Q: How does a binder grip a site where greasy side chains lie among charged ones, covering the first without stranding the second away from water? The target is the bacterial phosphocarrier protein HPr, and the binder is a nanobody.

Target sequence: MAYSDKDISKDAVIVNELGLHARSAAKIAEVARHAKSNVWIIKGSEKVDAKSIIDMLTLGCTKGSNITIKIDCQPDIEVLDRIVRLVESGFGE

Starting nanobody: QLQLVESGGGLVQAGGSMRLSCAASRNVEFNEYGWHRQAPGKQRELVAKIQDDTINYADSVKGRFTISRDNTKNTVYLQMNSLKVEDTAVYYCAAFSLDAMKLYWGQGTQVTVSS

Predicted complex (target, then binder):
């Protein structure tokens, strides 16, 4: 099976009113902990560790922000998809 | 009321060592600790972090800096060895508490590395 850039990253838009704040960052971090390798959140030129609440809070994602979720290895694709679903659902908020 | 208090900064010659400390003003359990720095005219950047038992370093400091913590003192440390002029920055301690759902920052301590 061949891997591609689409298989290791996906874009999403922040849709909840409070954006990527303490509670939503904690939800991402909890899912990202299940990854075997690194999980990244990217906004523009900034790239932070999705396992770190502090890192995500420093990124400053508000409603309407475009982010990319990226994994370093294909076996973590289920983690990537779960995080995308969290973001698309507005973190249940 | 809760404050993170940094200490240990100052002036040091290149090649030297320095140890920063960051202590919480009250007993609080934190889930993440980090050291960040901001050089003049640059963005604040991560230097080192502890998340649970996982430790990570910025590439620019790997092998030279060591983050550690002493849970009995609610204190996190940054041991900085083989210092370079480019390490000159204000160093900030950060900690996150899941119980409070809150990120705390220290006020920063200046580290100046002279050639």
């Amino acid at each position: 099976m061949a891997y591609s850039d689409k298989d290791i990253s996906k874009d999403a838009v922040i849709v909840n009113e409070l954006g990527l704040h303490a509670r939503s960052a904690a939800k991402i971090a909890e899912v990202a902990r299940h990854a075997k390798s690194n999980v990244w959140i990217i906004k523009g030129s900034e790239k932070v560790d999705a396992k770190s609440i502090i890192d995500m809070l420093t990124l400053g994602c508000t409603k309407g922000s475009n982010i990319t979720i990226k994994i370093d290895c294909q076996p973590d694709i289920e983690v990537l998809d779960r995080i995308v679903r969290l973001v698309e659902s507005g973190f249940g908020e | 009321q809760l404050q993170l208090v940094e200490s240990g900064g100052g002036l040091v010659q290149a090649g030297g060592s320095m140890r920063l400390s960051c202590a919480a003003s009250r007993n609080v359990e934190f889930n993440e600790y980090g050291w960040h720095r901001q050089a003049p005219g640059k963005q604040r950047e991560l230097v080192a972090k502890i998340q649970d038992d996982t430790i990570n370093y910025a590439d620019s400091v790997k092998g030279r800096f060591t983050i550690s913590r002493d849970n009995t003192k609610n204190t996190v440390y940054l041991q900085m060895n083989s210092l370079k002029v480019e390490d000159t920055a204000v160093y900030y301690c950060a900690a996150f508490s899941l119980d409070a759902m809150k990120l705390y920052w220290g006020q920063g301590t200046q580290v100046t590395v002279s050639s």

A: It has to match both shape and polarity. Every structure and outcome here is computed, and none is measured. Numbering runs sequentially along each chain, not by an antibody scheme.

Q: Does F to W at position 96, in CDR3, gain binding?

A: No, it loses much of its predicted binding. The binder's F96 rests against target A22, I53, I54 and L57, whereas the mutant has no reliable placement. The larger ring probably overfills this hydrophobic patch.

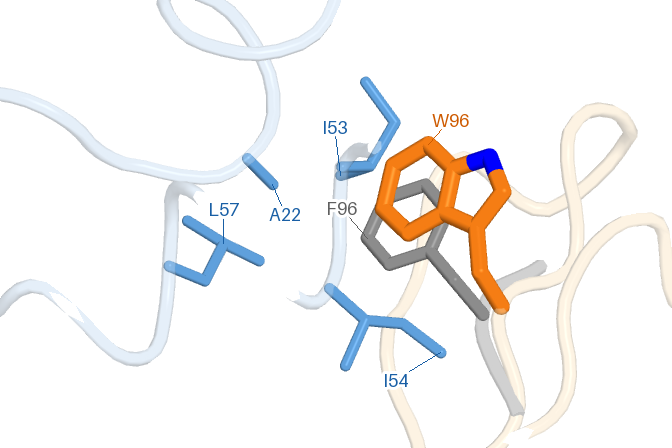
F to W at position 96, with the old side chain gray, the new one orange, and target A22, I53, I54 and L57 blue. Only one of the repeated predictions is pictured each time, with dashes for its possible hydrogen bonds; the text counts only contacts that most of the models share.

Q: Keep or cut D to Y at position 52 with F to L at position 96?

A: Cut; predicted binding worsens sharply. Binder D52 only grazes target R33, while F96 covers the hydrophobic patch, and the mutant docks uncertainly. Losing the ring is a plausible cause, but the mutations are not separated.

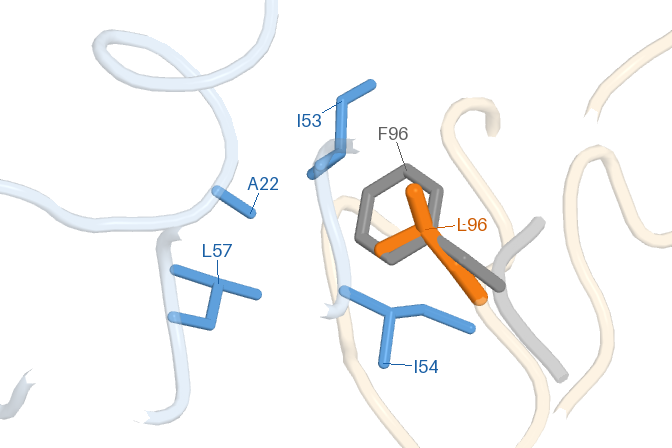
F to L at position 96, beside target A22, I53, I54 and L57.

Q: Which binds more strongly, E to S at position 32 or the best design so far?

A: The best design so far, by a wide predicted margin. E32, in CDR1, hydrogen-bonds to target S52 and the backbone of I53 and I54, where a helix begins. Serine is probably too short to reach, and no convincing complex emerges.

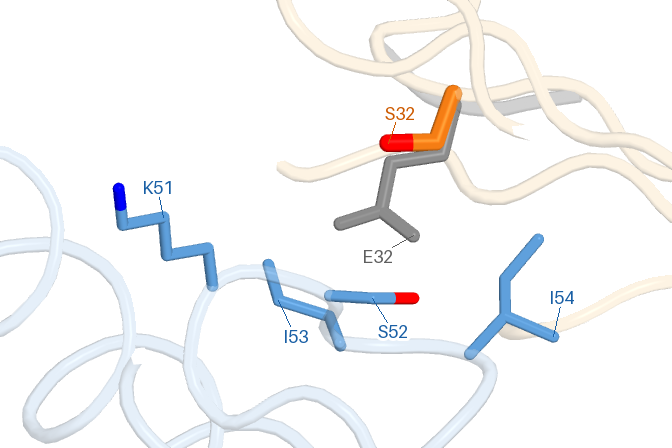
E to S at position 32, overlaid on the earlier pose with target S52, I53 and I54.

Q: Does K to I at position 49, in CDR2, weaken or strengthen the grip?

A: It weakens the modelled grip. Lysine forms salt bridges with target D49 and D55; isoleucine only lies against S52 and I54, apparently leaving those acids without a polar partner. Binder Q51 also stops packing against target K51.

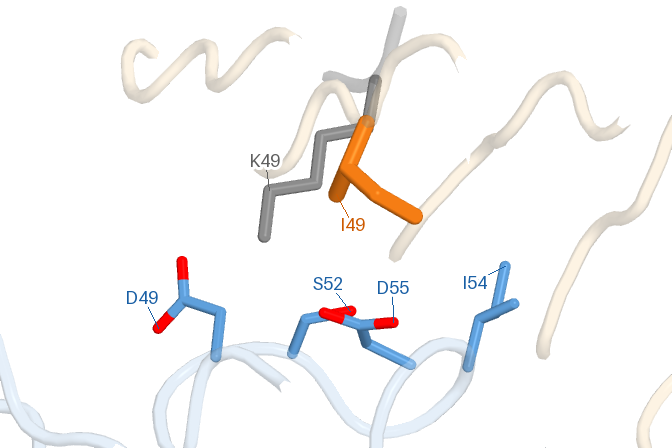
K to I at position 49, among target D49, S52, I54 and D55.

Q: Is A to R at position 94 a gain?

A: No, a large predicted loss. This CDR3 alanine sits against target I54, where a long, charged side chain likely has no room. The mutant finds no dependable fit.

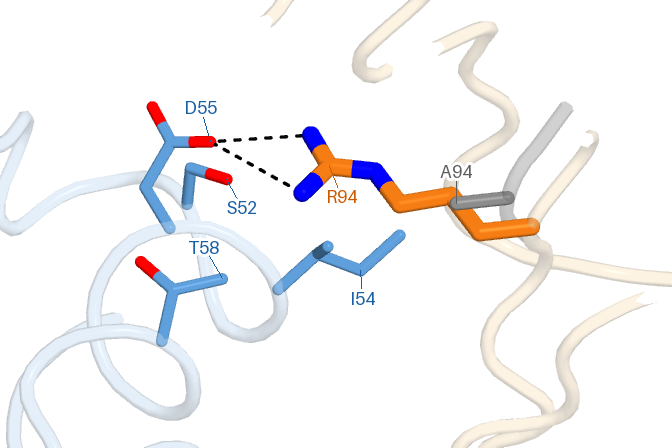
A to R at position 94, near target I54, D55 and T58.

Q: What is the call on E to Q at position 32?

A: Cut; predicted binding worsens. Glutamine bonds to the target backbone at K51, I53 and I54 but loses the hydrogen bond to S52. Binder Q51 also switches its bond from target K51 to D49. A negative charge probably suits the helix's positive end better than a neutral amide does.

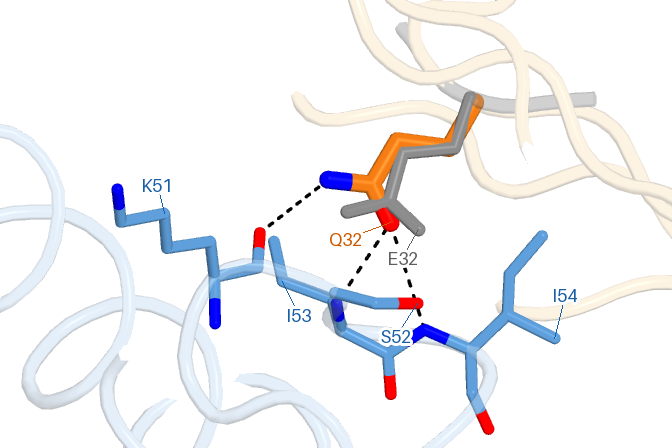
E to Q at position 32, with target K51, S52, I53 and I54.

Q: How does A to L at position 95 with M to T at position 101 compare with the best design so far?

A: The mutant is predicted to be far weaker, with no settled placement. In CDR3, A95 only brushes target I54, while M101 lies against A22 and R23. Threonine may lack methionine's reach, though either mutation could be responsible.

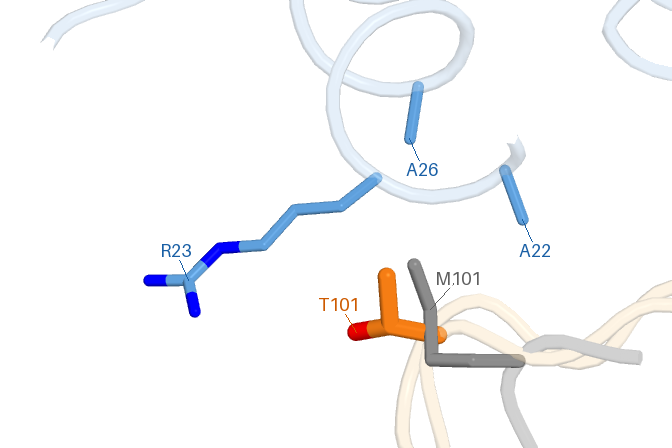
M to T at position 101, facing target A22, R23 and A26.

Q: What does E to L at position 32 do to the grip?

A: It greatly weakens the predicted grip, and docking becomes uncertain. Leucine's side chain cannot replace glutamate's hydrogen bonds to target S52 and the nearby backbone, which suggests that bulk alone is insufficient here.

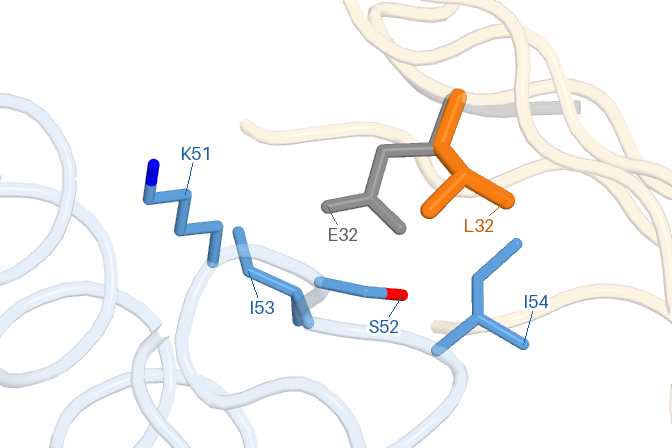
E to L at position 32, overlaid on the earlier pose with target S52, I53 and I54.

Q: Does A to R at position 95 gain binding?

A: No, predicted binding is about the same, so alanine stays. Both residues merely brush target I54, suggesting that this side chain points away from the interface.

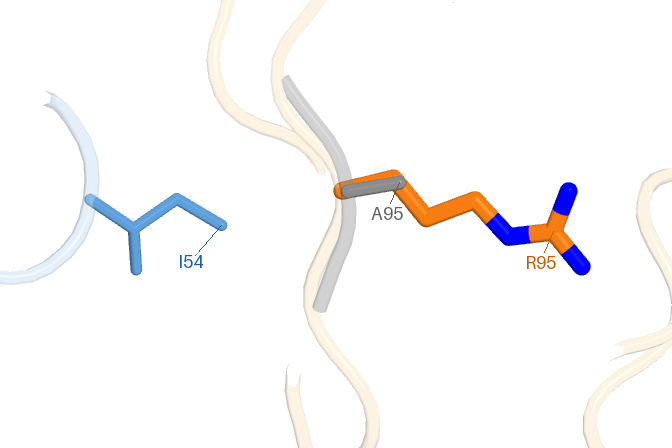
A to R at position 95, near target I54.

Q: Keep or cut K to Y at position 49?

A: Keep; predicted binding improves greatly, making this the best design so far. Tyrosine gives up the salt bridges but hydrogen-bonds to target D49 and lies against D49, K51 and S52, seemingly combining a polar partner with a broad packing surface. Binder Q51 loses its packing against target K51, but framework H36, Q43 and L46 now meet target I54, E46 and D55, respectively.

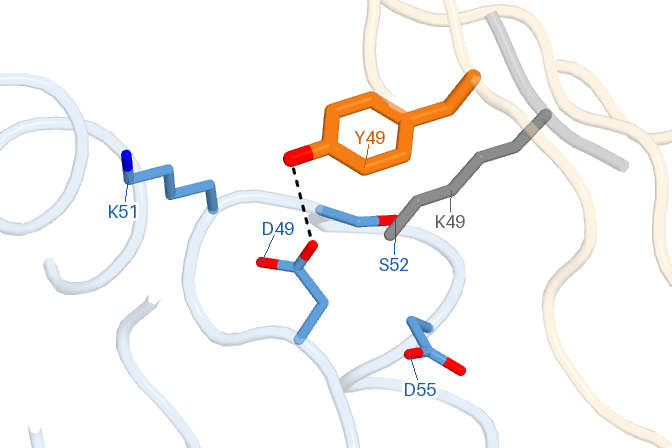
K to Y at position 49, among target D49, K51, S52 and D55.

Q: Which is stronger, that design or a mutant adding Y to K at position 33 and N to T at position 56?

A: The mutant is predicted to be stronger, and both mutations carry forward. Before and after, binder position 33 only skims target I54, and position 56 target D49, so the contacts do not explain the gain.

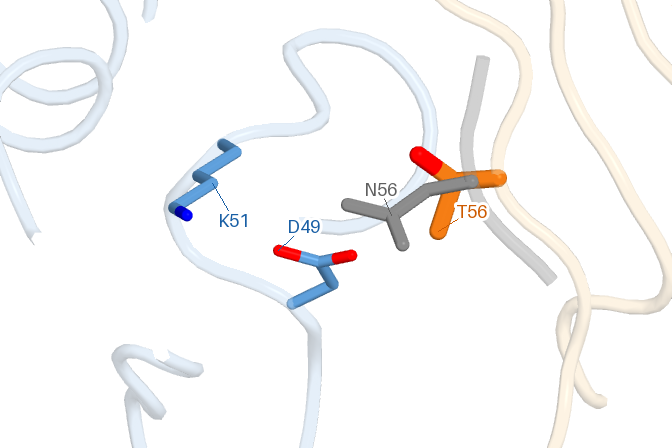
N to T at position 56, near target D49 and K51.

Q: How does the grip respond to V to P at position 28, Y to K at position 49, A to Y at position 100 and K to T at position 102?

A: It is predicted to weaken sharply. Lysine regains its salt bridges to target D49 and D55, but the contacts from framework H36, Q43 and L46 disappear. The other mutated positions have no lasting target contact, so losing tyrosine is the likeliest cause, though it is not isolated here.

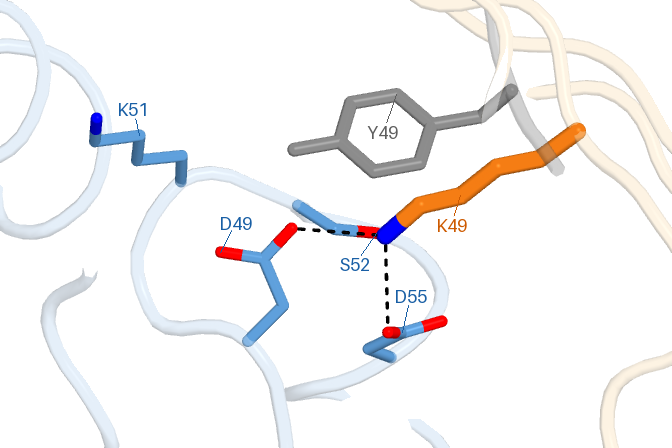
Y to K at position 49, among target D49, K51, S52 and D55.

Q: Is Y to W at position 49 a gain?

A: No, a large predicted loss, with no trustworthy pose. Tyrosine hydrogen-bonds to target D49 and fits against S52. Tryptophan is bulkier and lacks the hydroxyl, so an aromatic ring alone seems insufficient.

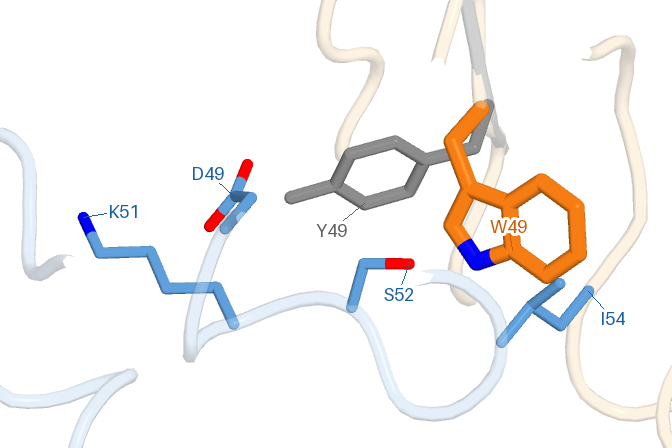
Y to W at position 49, overlaid on the earlier pose with target D49, K51, S52 and I54.

Q: What is the call on D to G at position 52?

A: Indifferent; predicted binding is flat, and aspartate stays. In the best design so far, this CDR2 residue forms a salt bridge with target R33, which glycine loses. The bridge may add little because water competes for both charges.

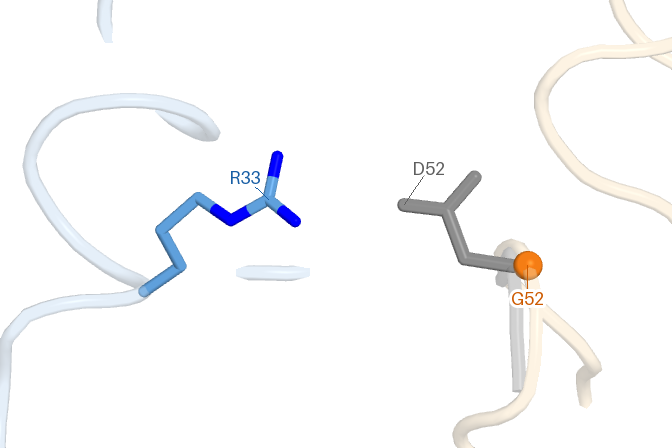
D to G at position 52, opposite target R33.

Q: Which is stronger, Q to I at position 51 or the best design so far?

A: The predictions strongly favor the best design so far. Q51, in CDR2, hydrogen-bonds to the backbone of target K51. Isoleucine's side chain cannot, which may be why the mutant has no clear placement.

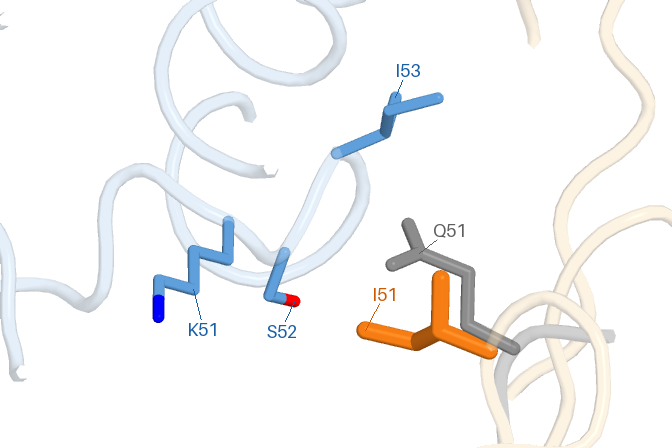
Q to I at position 51, overlaid on the earlier pose with target K51, S52 and I53.

Q: Does the grip tighten or loosen with E to L at position 32, Q to I at position 51, A to T at position 95 and F to R at position 96?

A: The modelled grip loosens greatly, and the binder sits differently. L32 meets target V13, I51 meets target E88, and R96 bonds to target D11 and E88, while T95 has no stable partner. These contacts apparently cannot replace the original hydrogen bonds and hydrophobic packing.

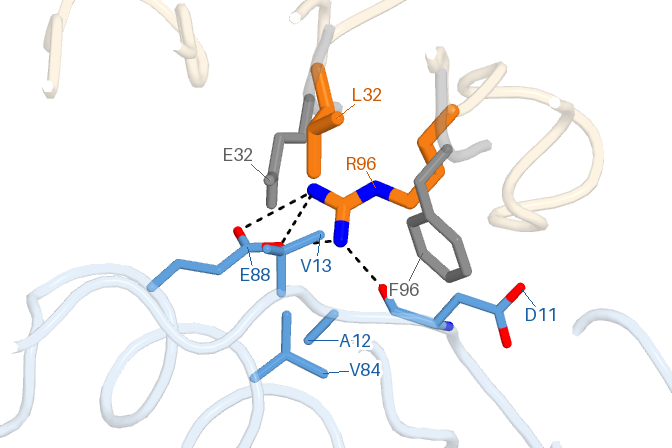
F to R at position 96 and E to L at position 32, with the old binder overlaid on the new pose near target D11, V13 and E88.

Q: Does E to D at position 29 with Q to I at position 51 gain binding?

A: No, predicted binding falls steeply, and no reliable complex forms. Binder E29 has no regular target contact, while Q51 supplies the backbone hydrogen bond. Isoleucine at 51 does similar damage alone, so it probably accounts for this.

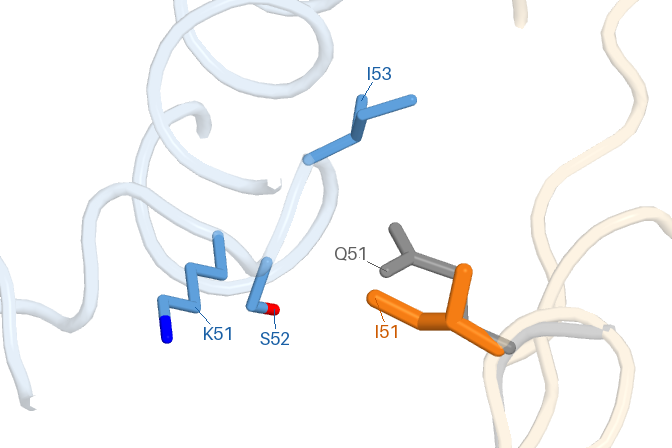
Q to I at position 51, superimposed on the earlier pose beside target K51, S52 and I53.

Q: Keep or cut I to A at position 55, D to R at position 99, A to L at position 100 and L to A at position 103?

A: Keep; predicted binding improves, and all four carry forward. Binder L103 presses against target I54 and L57, whereas alanine only grazes L57. The other positions make no persistent contact before or after. The contacts leave the gain unexplained, and no single mutation can take credit.

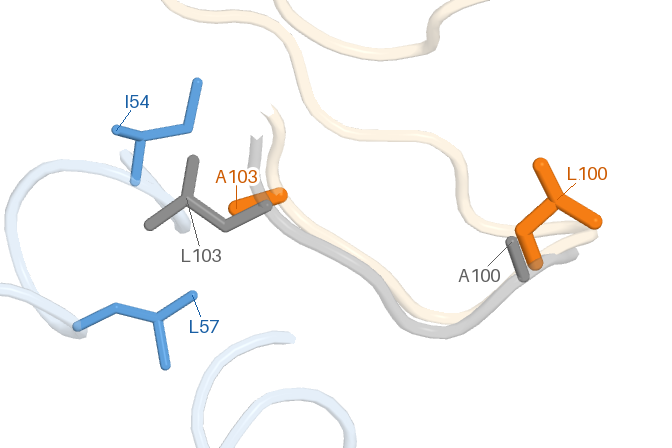
L to A at position 103 and A to L at position 100, with target I54 and L57.

Q: Which design is best overall?

A: That mutant, which is predicted to bind far better than the start. It carries K33, Y49, A55, T56, R99, L100 and A103.

Its sequence: QLQLVESGGGLVQAGGSMRLSCAASRNVEFNEKGWHRQAPGKQRELVAYIQDDTATYADSVKGRFTISRDNTKNTVYLQMNSLKVEDTAVYYCAAFSLRLMKAYWGQGTQVTVSS

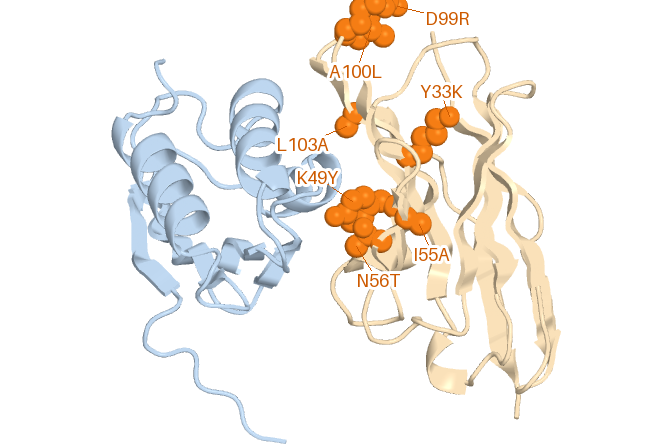
The final complex, with the target pale blue, the binder pale orange and side chains that differ from the start as orange spheres.

Q: What does this target want from a binder?

A: The predictions favor a closely fitted hydrophobic center around target I54, covered by binder F96 and a small A94. Around it, binder M101 meets target A22 and R23, and framework H36, Q43, L46 and W105 extend the contact.

Beside that center, they favor precise hydrogen bonds: glutamate at binder position 32 for target S52 and the helix start, glutamine at 51 for the backbone of target K51, and tyrosine at 49 for target D49, in preference to a salt-bridging lysine. Arginine at binder position 95 and glycine at 52 are tolerated. The predictions argue against tryptophan at 49 or 96, arginine at 94, shortening or neutralizing E32, and purely greasy side chains at 32, 49 or 51.